# A helical minibinder against the phage gp6-like head-tail connector protein

A tryptophan stood out at the binding site on the phage gp6-like head-tail connector protein. It shared a helix with a proline, an isoleucine and an alanine, forming a nonpolar patch bordered by charged residues. All structures and binding effects described here were computed, and none was measured at the bench.

Target sequence: MDRRRCGGVPVSYVELPIVRAWLRVIGTADDVLIQRLIDQAEDEAMRFLNRTMPPTLPLEYPSECQSSEEIPSSDDPVAPSFEKAVCILVQAAYEQPDPDKAAKMRDNAFAVLWPYRAQIGV

Starting binder, 91 residues: SLRRLERRLERIARRIERRFGSDVADLVRAAFRSQPGHARRMVEFAEAVANDDERRARRLIRRAERAGLSYLAMYMNLILDTMLAAKAARQ

Co-folded model of the target and the binder:
């Protein structure tokens, strides 16, 4: 079961505390705005990837962490590169840099996502 | 097991929350969930943060970097930066 749909109302795959830290924002005053930007960035990233679900990675369990049998399969983490790309897209929208810088940030985010496109890179 | 590490991480996060506030604690919780394949390293790092042991925290970041775990190191740096900002606000 996808944890994003448990309980009826979807939540974003990229967690707000991570994005807040990326933006260097202290406190919760902008949380409603930031969450909307996360949702928009995830939607944009999904359209770029031509996917209905974000890429996840199989959980990597080095020998010192042998606990894969206890991890719910429905809670596989999104790929860290997807999370990074979403953070960059949110940053571009939140900080509102000049258009050339914003375009370069978006290009960087999409370059990070490129290997995960469902119909490209096999 | 990951469940034992998860419970230990939550105990450490509560200590972090008392010492540095909920922003740092929530970030630690989120980073742990984002990096389950490195749960043991994240617990060790969170312990250093809870103890206000900046020297050990930076050593653990360098260790992750040398191991090629660039995303893990990124999360550790985010946590450390947030902790230091929280400390500065108390002065």
């Amino acid at each position: 079961m996808d944890r994003r749909r448990c309980g009826g109302v979807p939540v974003s795959y990229v967690e707000l505390p991570i994005v807040r830290a990326w933006l260097r924002v202290i406190g919760t005053a902008d949380d409603v705005l930031i969450q909307r930007l996360i949702d928009q960035a995830e939607d944009e990233a999904m359209r770029f990837l031509n996917r209905t679900m974000p890429p996840t990675l199989p959980l990597e369990y080095p020998s010192e962490c042998q606990s894969s049998e206890e991890i719910p399969s429905s809670d596989d983490p999104v790929a860290p590169s997807f999370e990074k790309a979403v953070c960059i897209l949110v940053q571009a929208a939140y900080e509102q840099p000049d258009p050339d810088k914003a375009a370069k940030m978006r290009d960087n985010a999409f370059a990070v996502l490129w290997p995960y496109r469902a119909q490209i890179g096999v | 097991s990951l469940r034992r590490l998860e419970r230990r991480l939550e105990r450490i996060a509560r200590r972090i929350e008392r010492r540095f506030g909920s922003d740092v604690a929530d970030l630690v919780r989120a980073a742990f969930r984002s990096q389950p394949g490195h749960a043991r390293r994240m617990v060790e790092f969170a312990e250093a943060v809870a103890n206000d042991d900046e020297r050990r925290a930076r050593r653990l970041i360098r260790r992750a970097e040398r191991a090629g775990l660039s995303y893990l190191a990124m999360y550790m740096n985010l946590i450390l930066d947030t902790m230091l900002a929280a400390k500065a606000a108390r002065q």

The binder met this site mainly through helices 2 and 5. Each variant was made from the current lead, initially the starting design, and compared with it.

## The charged edge

The first variant changed binder arginine 33 to leucine, in helix 2, where the arginine had formed a salt bridge with target Glu15. Predicted affinity fell sharply. No reliable binding mode emerged, plausibly because leucine offered nothing to pair with the carboxylate.

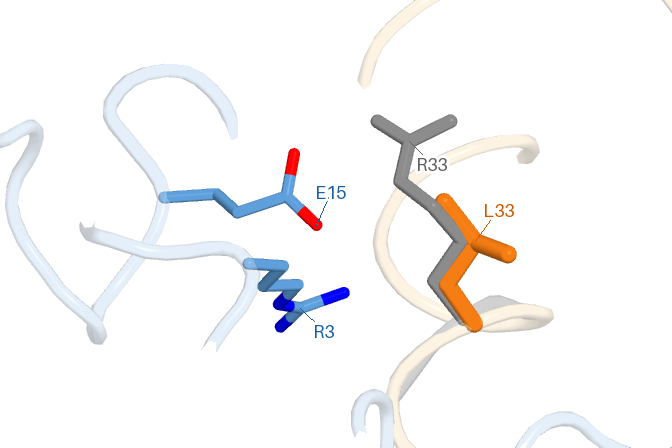
Arginine 33 to leucine, overlaid on the earlier pose, with the old side chain gray, the new one orange and target Arg3 and Glu15 blue. Here and below, any dashes link polar atoms that lie close in one sampled model; the description keeps to bonds found in a majority of the models.

Changing arginine 33 to aspartate replaced the same partner of target Glu15. This was computed to be strongly unfavorable, and the binder could not be placed with confidence. Charge repulsion may have contributed, but the loss shared with leucine was the salt bridge.

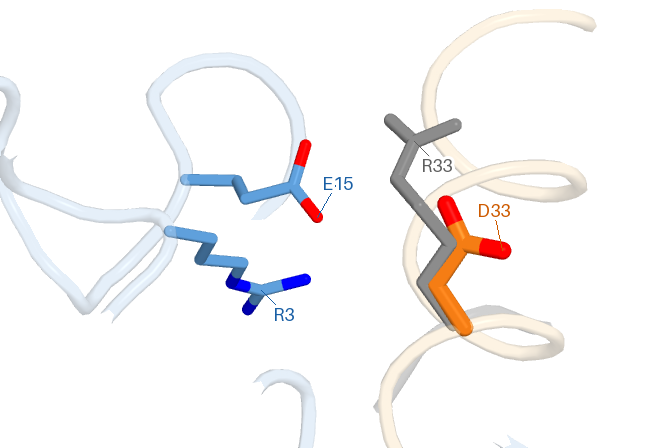
Arginine 33 to aspartate, overlaid on the earlier pose, beside target Arg3 and Glu15.

In helix 3, arginine 40 to lysine altered a binder residue with no consistent target contact. The variant underperformed in silico and its placement became uncertain. The charge was conserved, and the contacts did not explain the result.

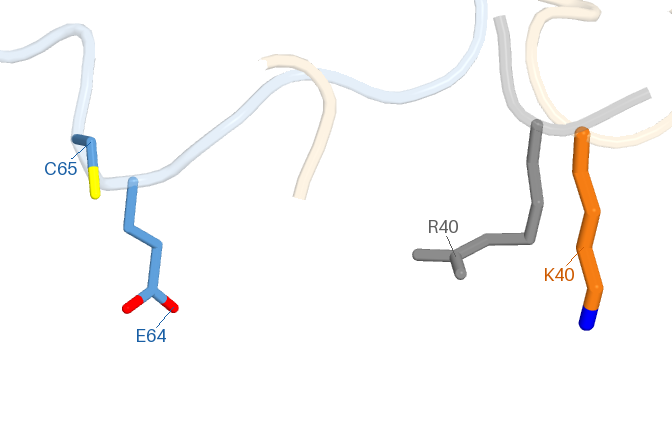
Arginine 40 to lysine, with target Glu64 and Cys65.

## The helical face and the amino terminus

Binder Tyr71, in helix 5, rested against target Pro80 and Ser81. Changing tyrosine 71 to histidine was predicted to weaken binding greatly, leaving no convincing complex. The smaller, more polar ring probably covered the proline less well.

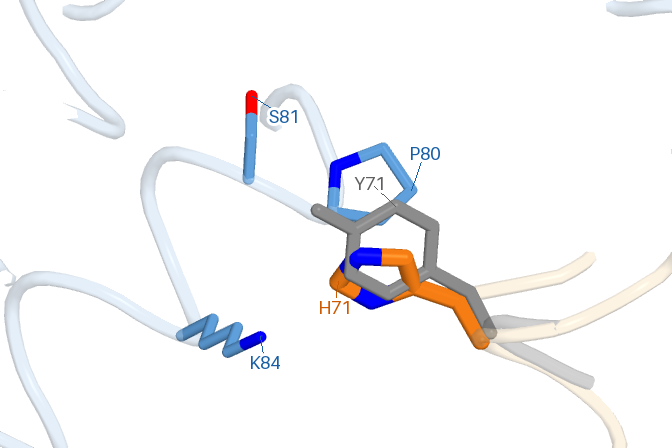
Tyrosine 71 to histidine, overlaid on the earlier pose, near target Pro80, Ser81 and Lys84.

Further along that helix, leucine 78 to lysine replaced a side chain lying against target Ala21 and Trp22. The change was predicted to be very harmful. No dependable arrangement was found, likely reflecting the cost of burying a charge on a nonpolar patch.

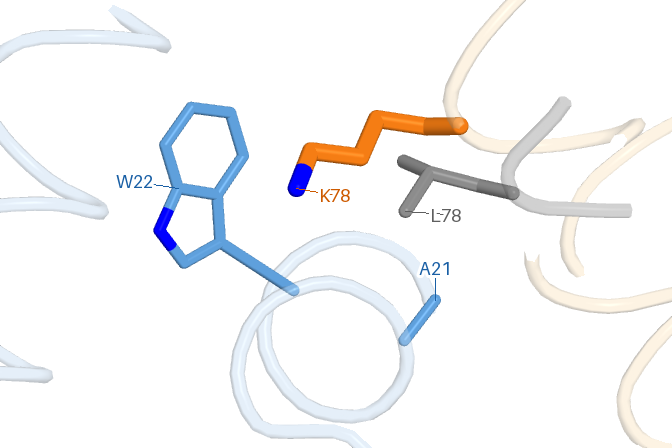
Leucine 78 to lysine, with target Ala21 and Trp22.

On binder helix 2, alanine 30 to arginine changed a residue that touched target Glu15, Pro17 and Ile18. Predicted affinity dropped steeply, and the binding mode was unresolved. Although arginine could in principle pair with Glu15, it probably did not fit where a methyl group had sat.

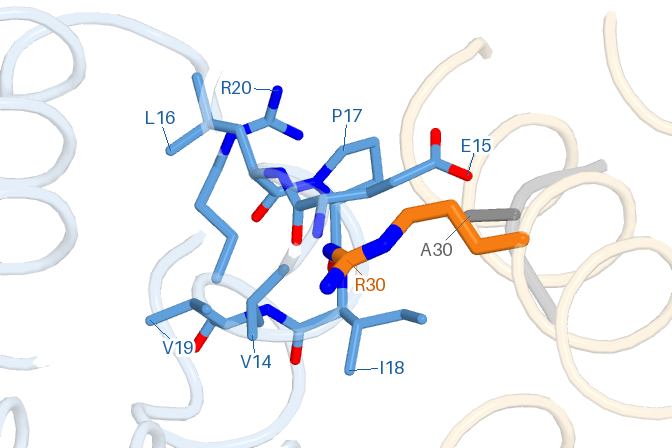
Alanine 30 to arginine, overlaid on the earlier pose, against the target stretch from Val14 to Arg20.

At the binder's amino terminus, serine 1 to phenylalanine replaced a residue that touched and hydrogen-bonded to target Glu70. It was computed to be unfavorable, with no trustworthy placement. Trading a small polar group for a nonpolar ring beside a carboxylate may have been the cost.

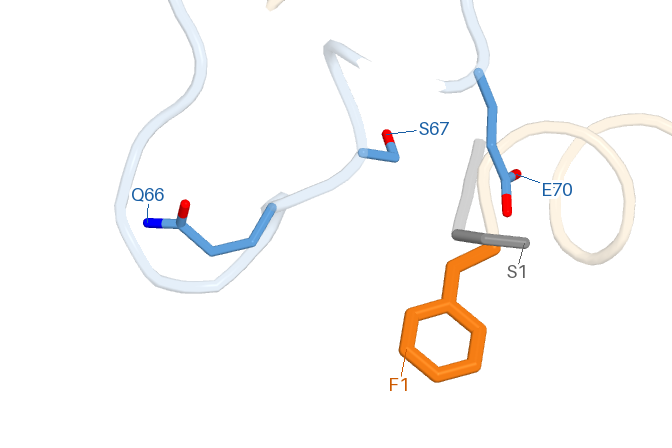
Serine 1 to phenylalanine, overlaid on the earlier pose, near target Gln66, Ser67 and Glu70.

Alanine 30 to glutamate revisited the binder position beside target Glu15, Pro17 and Ile18. This variant underperformed badly in silico and gave no well-defined complex. Repulsion from Glu15 was possible, but since both charges fared poorly here, crowding was the simpler inference. The starting design remained the current lead.

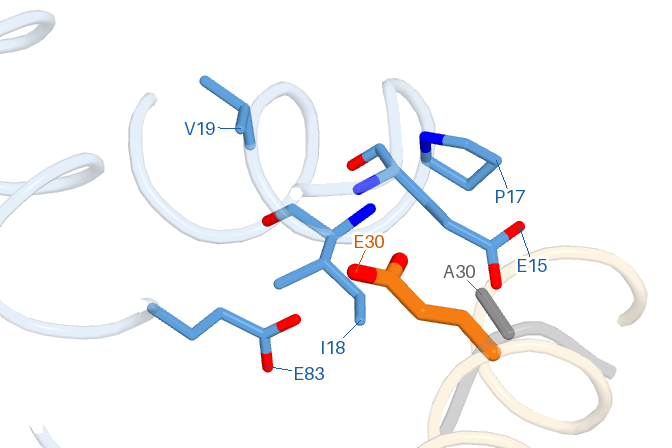
Alanine 30 to glutamate, overlaid on the earlier pose, with target Glu15, Pro17, Ile18 and Glu83.

## Target Ala21 and the loop beyond it

Near the end of binder helix 5, alanine 89 to methionine lengthened a side chain that had made no lasting target contact. The change was predicted to strengthen binding and entered the current lead. Met89 reached target Ile26, while binder Met74 gained contact with target Lys84 and binder Tyr75 with target Pro80. The flexible nonpolar chain probably extended the interface over a loop residue that alanine could not reach.

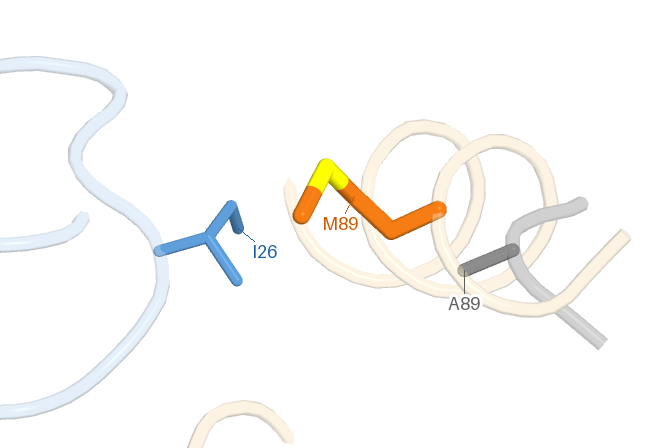
Alanine 89 to methionine, with target Ile26.

The next variant combined methionine 74 to tyrosine with leucine 78 to phenylalanine. The methionine had touched target Trp22 and Lys84, and the leucine Ala21 and Trp22. Together the changes were computed to be highly unfavorable and were not kept. The binder shifted: Tyr74 touched target Ala21 and hydrogen-bonded to its backbone, while Phe78 met target Arg20, Ala21 and the loop from Arg24 to Ile26. Neither ring contacted Trp22, and binder Asp23 and Leu27 lost contacts. The added bulk may have displaced the binder, though neither change could be blamed alone.

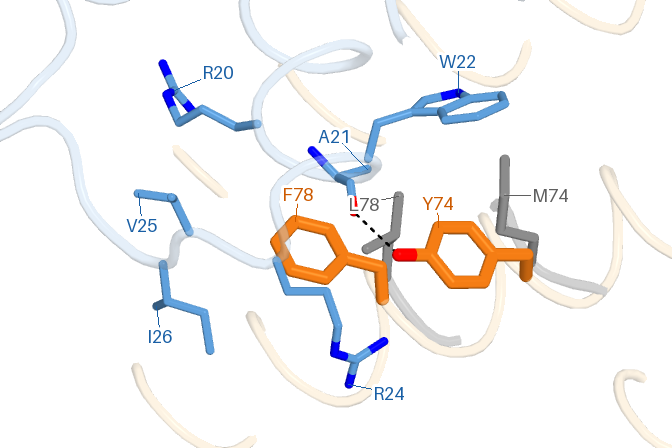
Methionine 74 to tyrosine and leucine 78 to phenylalanine, with the old binder overlaid on the new pose, near target Ala21, Trp22, Arg24 and Ile26.

In binder helix 2, leucine 27 to valine shortened a side chain that sat against target Ile18 and Ala21. Predicted affinity rose markedly, making this the current lead. Val27 kept the Ala21 contact, binder Asp23 now touched target Ile26, and binder Tyr75 settled against Ile18. The smaller residue may have let its neighbors seat more closely.

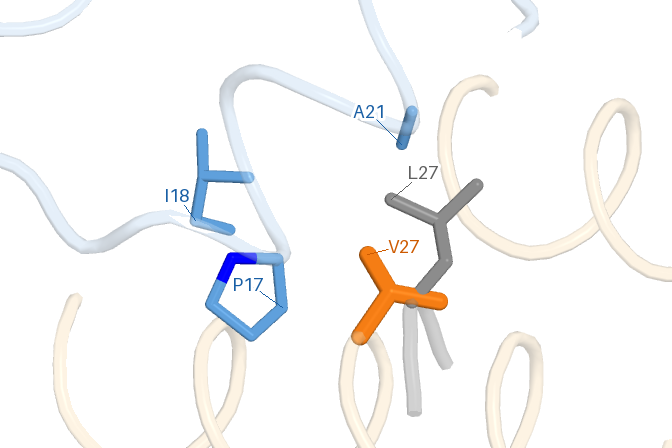
Leucine 27 to valine, with target Pro17, Ile18 and Ala21.

## The flanking loops and the surface around target Ile18

Proline 36 to phenylalanine, in a binder loop, was paired with alanine 85 to phenylalanine, in helix 5. The proline had contacted target Leu57 and Pro77, and the alanine target Ile26. The pair was predicted to be harmful and was set aside. Phe36 met target Pro72 instead, and Phe85 lay against target Arg24 and Ile26. Binder Asp81 lost its salt bridge to Arg24, and Met89 lost Ile26. The rings seemed to displace useful contacts, but their separate effects were unknown.

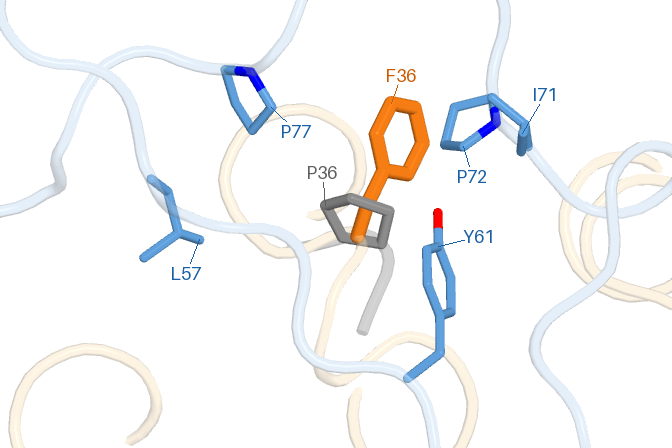
Proline 36 to phenylalanine, with target Leu57, Pro72 and Pro77.

Binder Tyr75, in helix 5, touched target Ile18, Pro80 and Glu83 and hydrogen-bonded to that glutamate. With the change of tyrosine 75 to methionine, predicted affinity fell far below that of the current lead. No credible complex remained, suggesting that a flexible chain could not replace the ring and its hydroxyl.

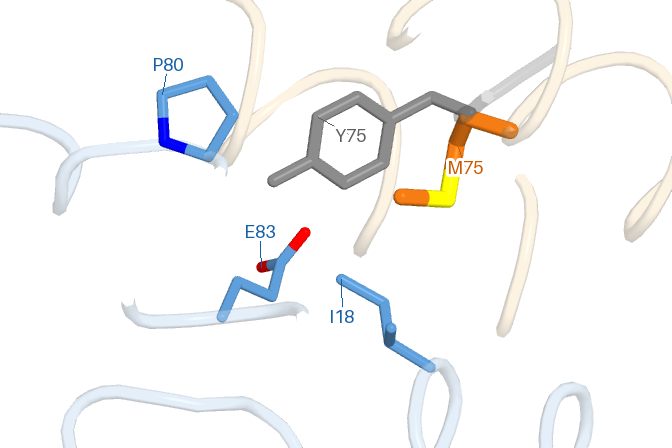
Tyrosine 75 to methionine, with target Ile18, Pro80 and Glu83.

Alanine 85 to arginine came together with alanine 86 to valine in binder helix 5. Ala85 had rested on target Ile26, which Ala86 only grazed. The variant outperformed the current lead in silico and replaced it. Both new residues contacted Ile26, and Arg85 also lay against target Arg24 despite their like charges, while binder Asp81 stopped packing there. Fuller coverage of Ile26 may have outweighed the repulsion, but neither change was tested alone.

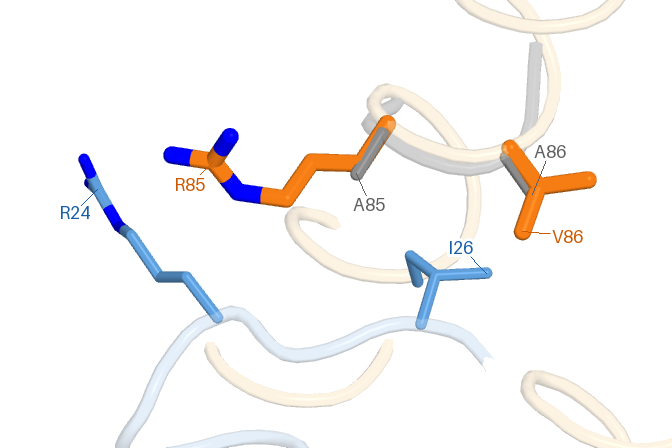
Alanine 85 to arginine and alanine 86 to valine, with target Arg24 and Ile26.

Valine 27 to leucine restored the binder's starting residue where the valine by then touched target Pro17 and Ala21. This was predicted to weaken binding, so valine stayed. Leu27 contacted target Ile18 and Ala21, and binder Asp23 gained a salt bridge to target Arg20. However, binder Ser34 lost its hydrogen bond to target Glu83, and binder Tyr71 and Met74 lost target Lys84. Extra length here again appeared to disturb the fit elsewhere.

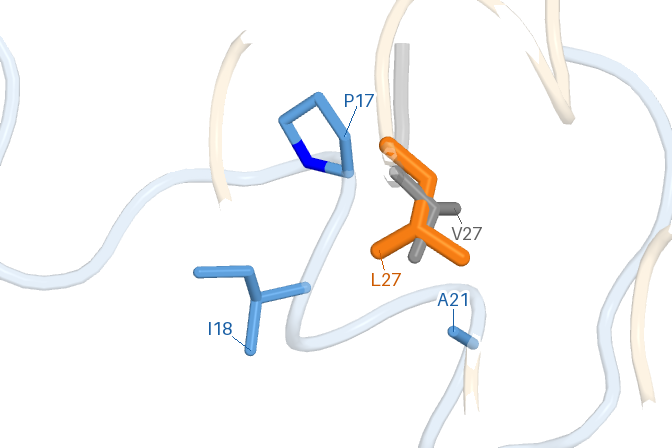
Valine 27 to leucine, with target Pro17, Ile18 and Ala21.

Serine 34 to asparagine changed a residue of binder helix 2 that hydrogen-bonded to target Glu83. The result was computed to be unfavorable, and serine was retained. Asn34 still bonded to Glu83, so the contacts left the decline unexplained.

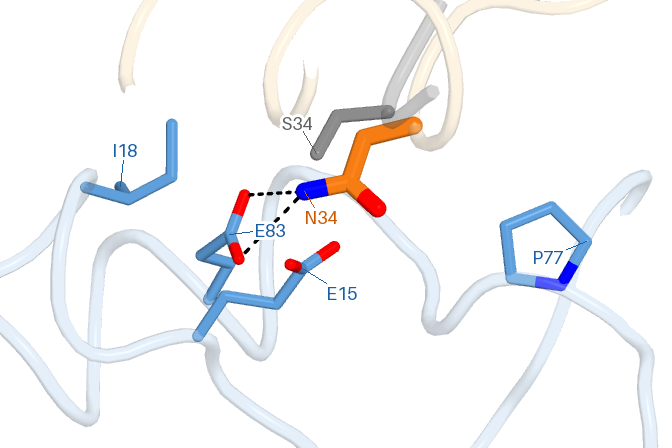
Serine 34 to asparagine, with target Glu15, Ile18, Pro77 and Glu83.

## The whole interface

The best design of the series carried leucine 27 to valine, alanine 85 to arginine, alanine 86 to valine and alanine 89 to methionine. It far outperformed the start in silico, and its interface was predicted with confidence.

Final binder: SLRRLERRLERIARRIERRFGSDVADVVRAAFRSQPGHARRMVEFAEAVANDDERRARRLIRRAERAGLSYLAMYMNLILDTMLRVKAMRQ

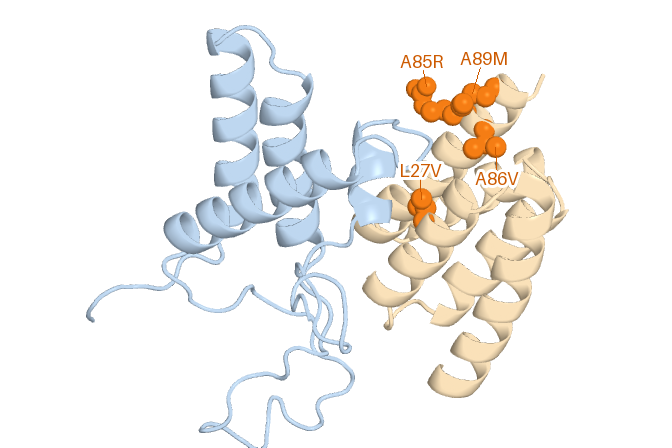
The final complex, with the target pale blue, the binder pale orange and side chains that differ from the start as orange spheres.

On binder helix 2, the predictions favored compact residues, Val27 and Ala30, against target Pro17, Ile18 and Ala21, with Arg33 pairing with target Glu15 and Ser34 bonding to target Glu83. On helix 5, they favored tyrosines at 71 and 75 around target Pro80, the latter also bonding to Glu83, and the nonpolar, nonaromatic Met74 and Leu78 against target Trp22. Target Ile26 was best covered by Met89 together with the Arg85 and Val86 pair.

The predictions disfavored losing the positive charge at binder position 33, placing long charged side chains at 30 or 78, and introducing the aromatic pairs tried at 74 and 78 or at 36 and 85. Overall, they pointed to a close, uncrowded fit at the center, with added reach toward the target's Ile26 loop.